# Side-chain swaps in a minibinder against Bsp6I

The starting design was a 64-residue minibinder that laid its first helix across a helical face of Bsp6I, a type II restriction enzyme from Bacillus sp. All structures and binding effects described here were predicted computationally, not measured.

Target: MALHDFVKIDKSRFEDAVKAYFLWKELNALIKNSHNRGINFPETISETLLCAAMGFELNRGTGGDAREPKTQAIIESKATSNWDRDTTSFSPSENFDALYFLRLNQRDDELYIYNTGINSDDLKSIQVNKTQTLGDQQAQGRRPRFSVIKFIIEANDIEPVAKVELRTKKIIKL

Starting binder: QPPTPASMRRFRRLRRELLDLLYELLDAGPEGAAGDPDVRAVARGNSRAERRYRRDMRRRRLAQ

Predicted complex (target, then binder):
């Protein structure tokens, strides 16, 4: 697998990602009805939708999730399928220029896209408990977990920059 | 509550369709995508229910 392998997302791939969302949603509901743990919202789907909506190039290699083609900024993407809360994890050695957060409204089938405005160094300063920052946990080789909704989005009154209406396949810049 | 034959057919169809789309999105065939975390999660996603269903069908045959 190449370190960086950036590709453009065309209309056909965007539409496949939308179809995949609805298949995932239906499949996940069946699994949960059988008293099994559900399937997380696939990163393959969320990253494709992000790149289609924002004009980012998807990284099929290592070293980040996407690239903004005009600035070459490396994009990290995190998603939650629960509108109200998340427990988002990060690797011990994340390197990115911008963090995007994807917040799924399954009732209305809308994906909200947030530009958090933070890079991987800014991330390290976030307090994840009373005595440790995210950077403290990363230095220990751990994977920090915290709520991006609560500690970044709500804490800084961040508004979404785009949404994808999945039922109509419309991308709306906000 | 045990899974029904109809629900298991629907589960298998949805799993197959979703896997096929994931292969497309990854630009990979089933062998090339086998290690992908999303592919793994979807492929395994109802294994307890599948095991329970197979057990129930075996019991029905033995009781006949």
């Amino acid at each position: 697998m190449a370190l960086h392998d950036f590709v453009k997302i065309d209309k056909s791939r965007f539409e496949d990602a939308v179809k995949a969302y609805f298949l995932w949603k239906e499949l996940n509901a069946l699994i949960k009805n059988s008293h099994n743990r559900g399937i997380n919202f696939p990163e393959t789907i969320s990253e494709t939708l992000l790149c289609a909506a924002m004009g980012f190039e998807l990284n099929r290699g290592t070293g980040g999730d996407a690239r903004e083609p005009k600035t070459q900024a490396i994009i990290e993407s995190k998603a939650t399928s629960n509108w109200d809360r998340d427990t988002t994890s990060f690797s011990p050695s994340e390197n990115f220029d911008a963090l995007y957060f994807l917040r799924l409204n399954q009732r209305d089938d809308e994906l909200y896209i947030y530009n958090t405005g933070i890079n991987s160094d800014d991330l390290k300063s976030i307090q994840v408990n009373k005595t440790q920052t995210l950077g403290d946990q990363q230095a220990q080789g751990r994977r920090p977990r915290f709520s991006v909704i609560k500690f970044i989005i709500e804490a800084n009154d961040i508004e979404p920059v785009a949404k994808v209406e999945l039922r109509t396949k419309k991308i709306i810049k906000l | 509550q045990p899974p029904t034959p109809a629900s298991m057919r629907r589960f298998r169809r949805l799993r197959r369709e979703l896997l096929d789309l994931l292969y497309e999105l990854l630009d990979a065939g089933p062998e090339g995508a086998a290690g992908d975390p999303d592919v793994r999660a979807v492929a395994r996603g109802n294994s307890r229910a599948e095991r329970r269903y197979r057990r129930d069908m075996r019991r029905r045959r033995l009781a006949q």

Binder F11, L14, L18 and L21 formed a hydrophobic stripe against target A20, L23, W24, L27 and I31, while binder L22, L25 and L26 gathered around target T44. Just beyond helix 1, binder D27 made salt bridges with target R13 and R60. From helix 3, D38 hydrogen-bonded to target E43 and T44.

Each trial began from the best design so far, called the parent sequence. Swap positions always refer to the binder.

## The N-terminal loop and the hydrophobic stripe

Trial 1 swapped P to Y at position 3 and gave a slight predicted gain. Proline had made no lasting contact from this loop, whereas tyrosine rested against target S34, probably helped by its longer reach. Y3 joined the parent sequence.

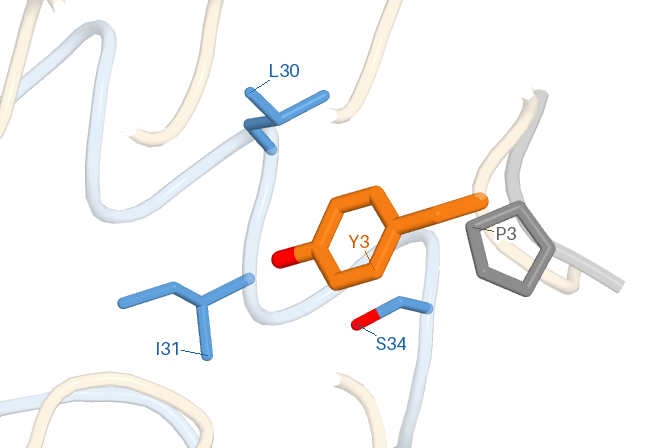
P to Y at position 3, with the old side chain gray, the new one orange, and target L30, I31 and S34 blue. Here and below, any dashes link polar atoms that lie close in one sampled model; a bond that most other predictions lack is treated as absent in the text.

Trial 2 combined Y to M at position 3, F to L at position 11, L to A at position 21 and N to Q at position 46. Predicted binding was essentially unchanged. M3 still met target S34, but positions 11 and 46 lost target I31, and A21 kept only target A20, giving up D16, K19 and L23. New hydrogen bonds from binder R48 and R52 to the target backbone may have compensated. The parent sequence stayed.

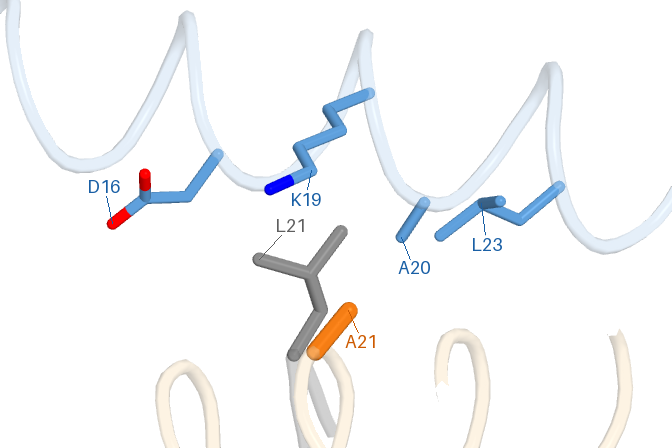
L to A at position 21, with target D16, K19, A20 and L23.

Trial 3 swapped Q to S at position 1, F to M at position 11, D to N at position 36 and A to N at position 49, for neither a predicted gain nor a loss. Position 1 let go of target N33, and position 11 of target I31. Perhaps balancing this, N49 hydrogen-bonded to target N36 and binder P2 met target N33 and S34. Nothing was kept.

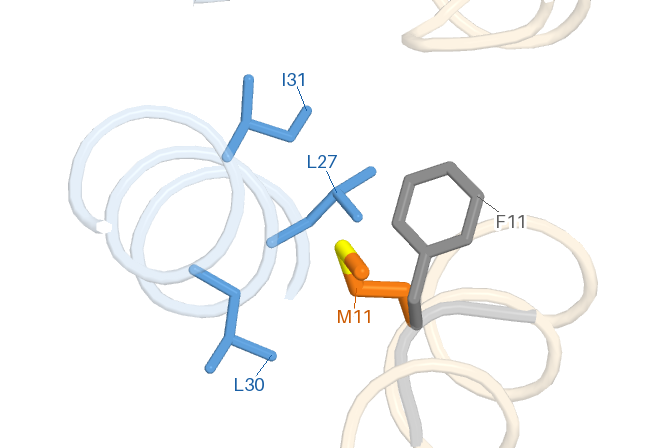
F to M at position 11, with target L27, L30 and I31.

Trial 4, S to E at position 7, left predicted binding about level. The longer glutamate leaned on target L30, which serine had only grazed, but binder Q1 lost its backbone hydrogen bond with target N33. S7 remained.

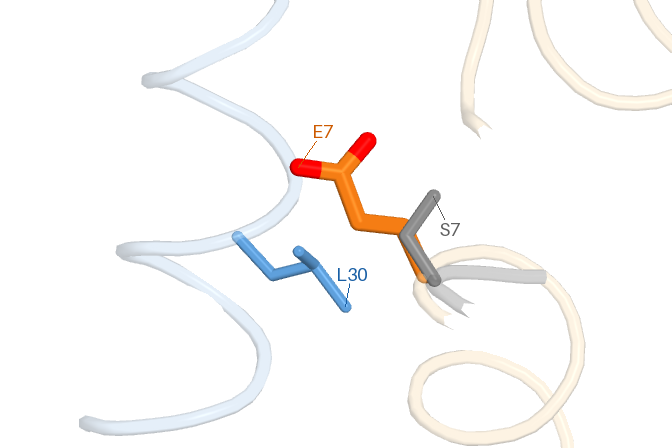
S to E at position 7, beside target L30.

## The flanks of helices 1 and 3

Trial 5 paired R to V at position 15 with A to D at position 49 and was a comparable predicted binder. In helix 1, V15 settled against target L27, and in helix 3, D49 hydrogen-bonded to target H35. These added contacts brought no evident advantage, and the parent sequence was retained.

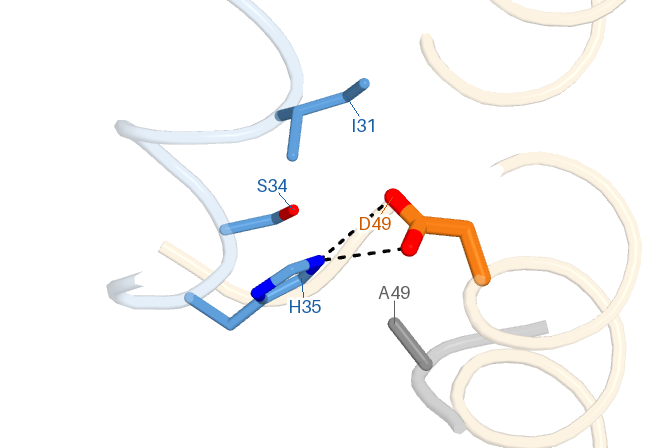
A to D at position 49, with target I31, S34 and H35.

Trial 6 swapped Q to G at position 1, R to E at position 10, E to K at position 24 and G to A at position 45. It was a slightly better predicted binder. K24 formed a salt bridge with target D16, an acid better matched by lysine than by glutamate. The A45 methyl reached target I39, and the G1 backbone hydrogen-bonded to target H35. In contrast, E10 replaced a salt bridge to target E26 with a like-charge pairing. No swap could be credited individually, and all four were carried forward.

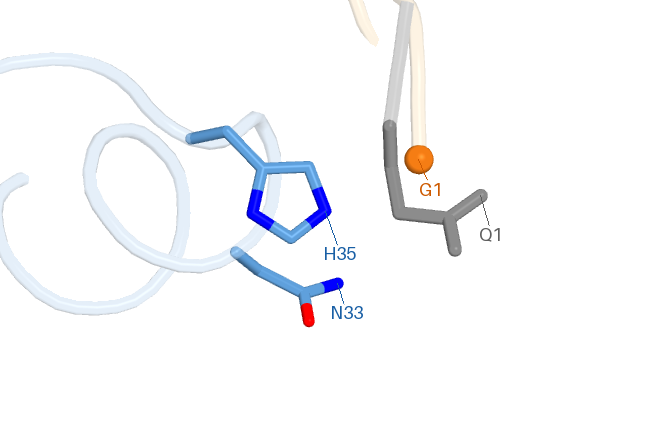
Q to G at position 1, with target N33 and H35.

Trial 7 combined G to L at position 1, Y to Q at position 3, L to K at position 21 and L to T at position 26, producing a large predicted loss. Q3 lost target L30 and S34, T26 only skimmed target T44, and binder D27 lost its salt bridge to target R13. L1 found new contacts and K21 paired with target D16, apparently not enough to compensate. Burying a charge in the hydrophobic stripe may also have been costly, though that swap was not isolated. All were discarded.

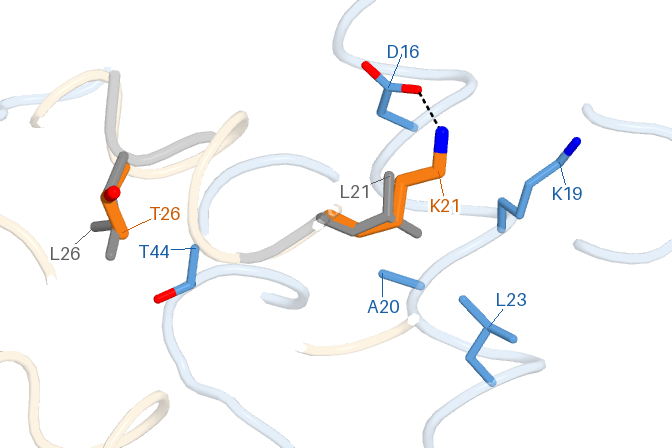
L to K at position 21 and L to T at position 26, with target D16, K19, A20, L23 and T44.

Trial 8 swapped G to H at position 1, S to E at position 7, F to L at position 11 and D to H at position 36. It was predicted to bind slightly more weakly. Although E7 reached target L30, H1 lacked glycine's hydrogen bonds to target N33 and H35, and L11 fell short of target I31. Either could have contributed, though similar losses had been tolerated earlier. The parent sequence stood.

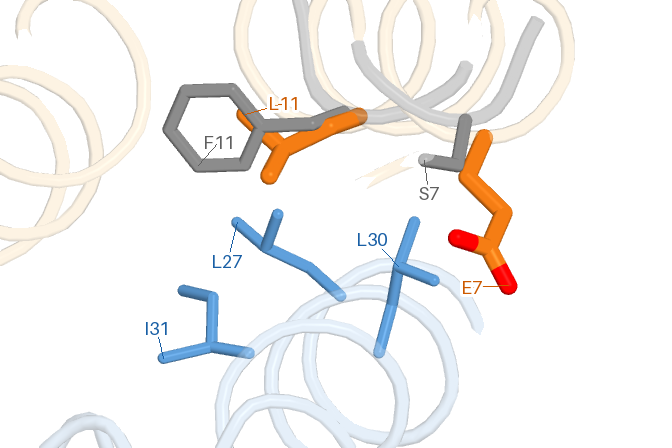
F to L at position 11 and S to E at position 7, with target L27, L30 and I31.

## Helix 3 and the target loop around N36

Trial 9, S to E at position 7 with A to D at position 49, was a poorer predicted binder. D49 hydrogen-bonded to target N36, while E7 hardly reached target L30. Binder G1 traded its bonds to target N33 and H35 for backbone pairing with S34. The pair was dropped.

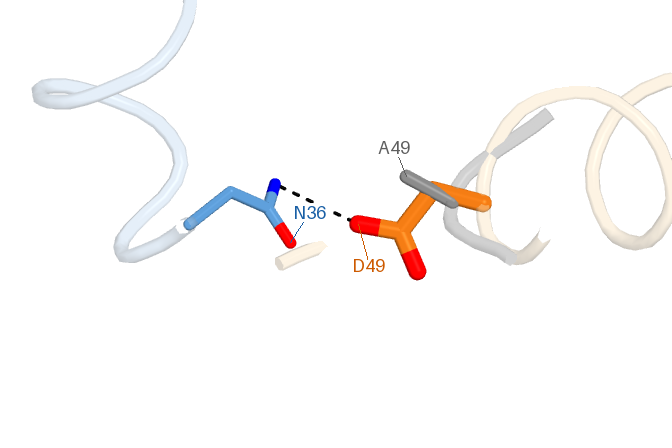
A to D at position 49, beside target N36.

Trial 10 made only the swap of A to D at position 49, and predicted binding held steady. The bond to target N36 and the shift of binder G1 both recurred. This implicated E7 in the previous loss, at least alongside D49, but the contacts did not explain why, and E7 had been neutral in trial 4. The parent sequence kept A49.

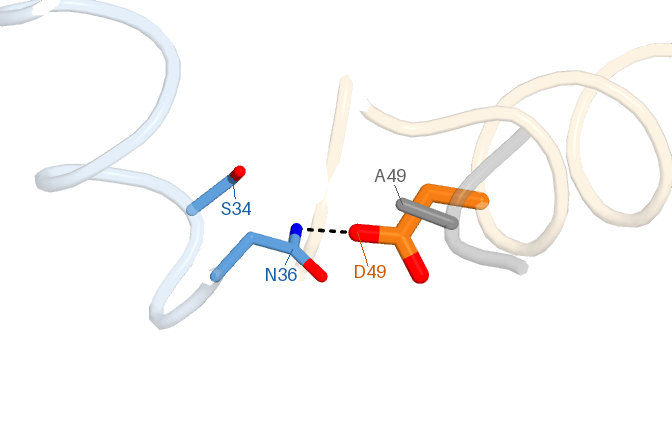
A to D at position 49, with target S34 and N36.

## Along helix 1 and its neighbors

Trial 11 swapped K to Y at position 24 and L to Y at position 26, giving a predicted loss. Y24 lay against target R13 and D16 but could not preserve the salt bridge. Position 26 moved from target T44 to R60, and binder L25 also lost T44. The bulky rings seemed a poor trade for charge pairing and leucine packing, and neither was kept.

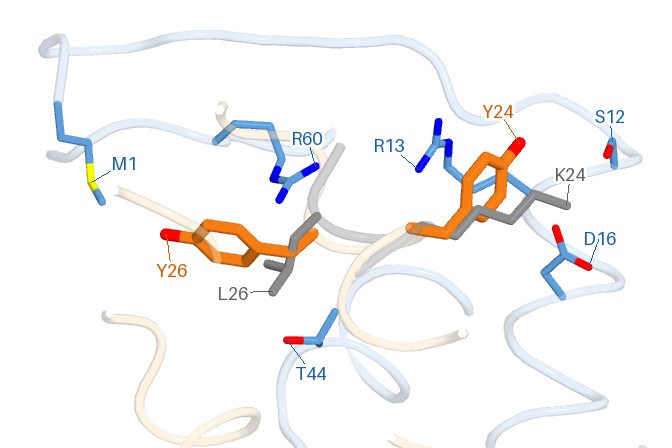
K to Y at position 24 and L to Y at position 26, with target R13, D16, T44 and R60.

Trial 12 applied R to V at position 15 and A to D at position 49 to the current parent sequence, and was predicted to bind more tightly. V15 made hydrophobic contact with target L27, which arginine had only brushed. Binder D49 and R52 engaged target N36, binder R48 hydrogen-bonded to the backbone of target R37, and binder R13 formed a salt bridge with target E26. Since D49 alone had been neutral, V15 appeared to matter, but the pair's flat result in trial 5 suggested a dependence on the surrounding sequence. Both swaps were carried forward.

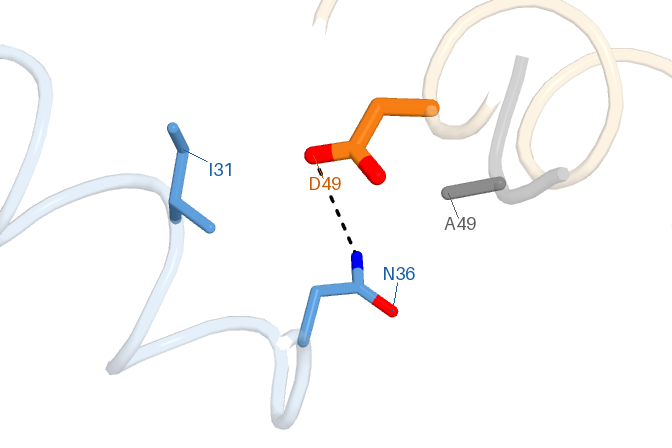
A to D at position 49, with target I31 and N36.

Trial 13, Y to L at position 3 with E to V at position 17, was predicted to bind more weakly. L3 still touched target S34 and V17 still touched target L23, so the direct contacts explained little. The cost may have arisen elsewhere, as binder R13 lost its salt bridge and packing around target N36 loosened. Neither swap was adopted.

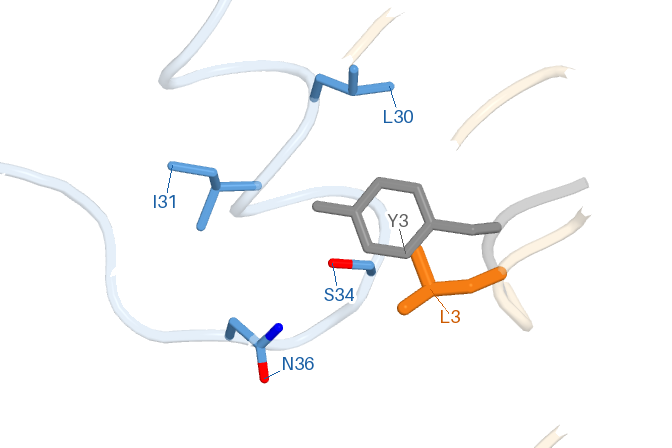
Y to L at position 3, with target L30, I31, S34 and N36.

Trial 14 swapped E to I at position 10, with no appreciable predicted change. Isoleucine kept contact with target L30 and removed the like charge near target E26, but binder R13 lost its salt bridge to that glutamate. The effects may have canceled, and E10 stayed.

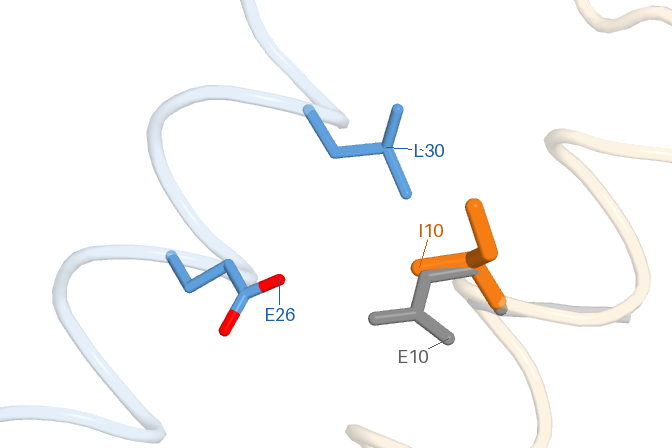
E to I at position 10, with target E26 and L30.

## The whole interface

The best design came from trial 12 and was a far better predicted binder than the start, with a confidently modeled interface. It carried G1, Y3, E10, V15, K24, A45 and D49.

Final binder: GPYTPASMREFRRLVRELLDLLYKLLDAGPEGAAGDPDVRAVARANSRDERRYRRDMRRRRLAQ

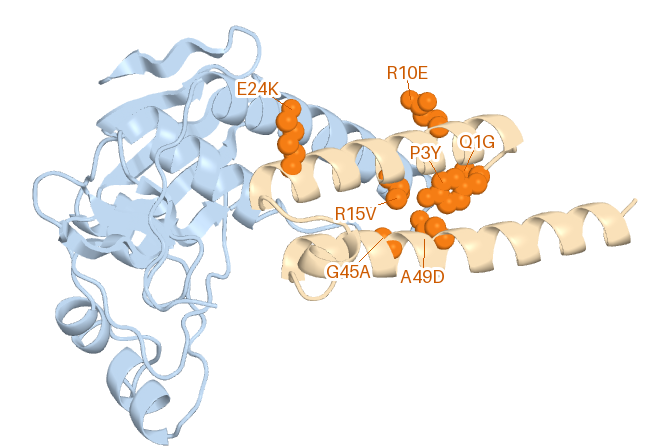
The final complex, with the target pale blue, the binder pale orange, and side chains that differ from the start as orange spheres.

The predictions favored a hydrophobic helix face, with binder F11, L14, V15, L18 and L21 along target A20 to I31, and leucines 22, 25 and 26 around target T44. Complementary charges bordered it: binder K24 against target D16, D27 against target R13 and R60, and binder R13 against target E26. Helix 3 supplied hydrogen-bonding groups, D38 for target E43 and T44 and R48, D49 and R52 for the target's N36 loop, plus the small A45 beside target I39. Several of these positions were never varied, so their roles rested on modeled contacts alone.

Tyrosine was modestly favored over proline at position 3, while position 10 accepted glutamate or isoleucine. The predictions disfavored combinations that put lysine at 21 with threonine at 26, tyrosines at 24 and 26, acids at both 7 and 49, or leucine at 3 with valine at 17.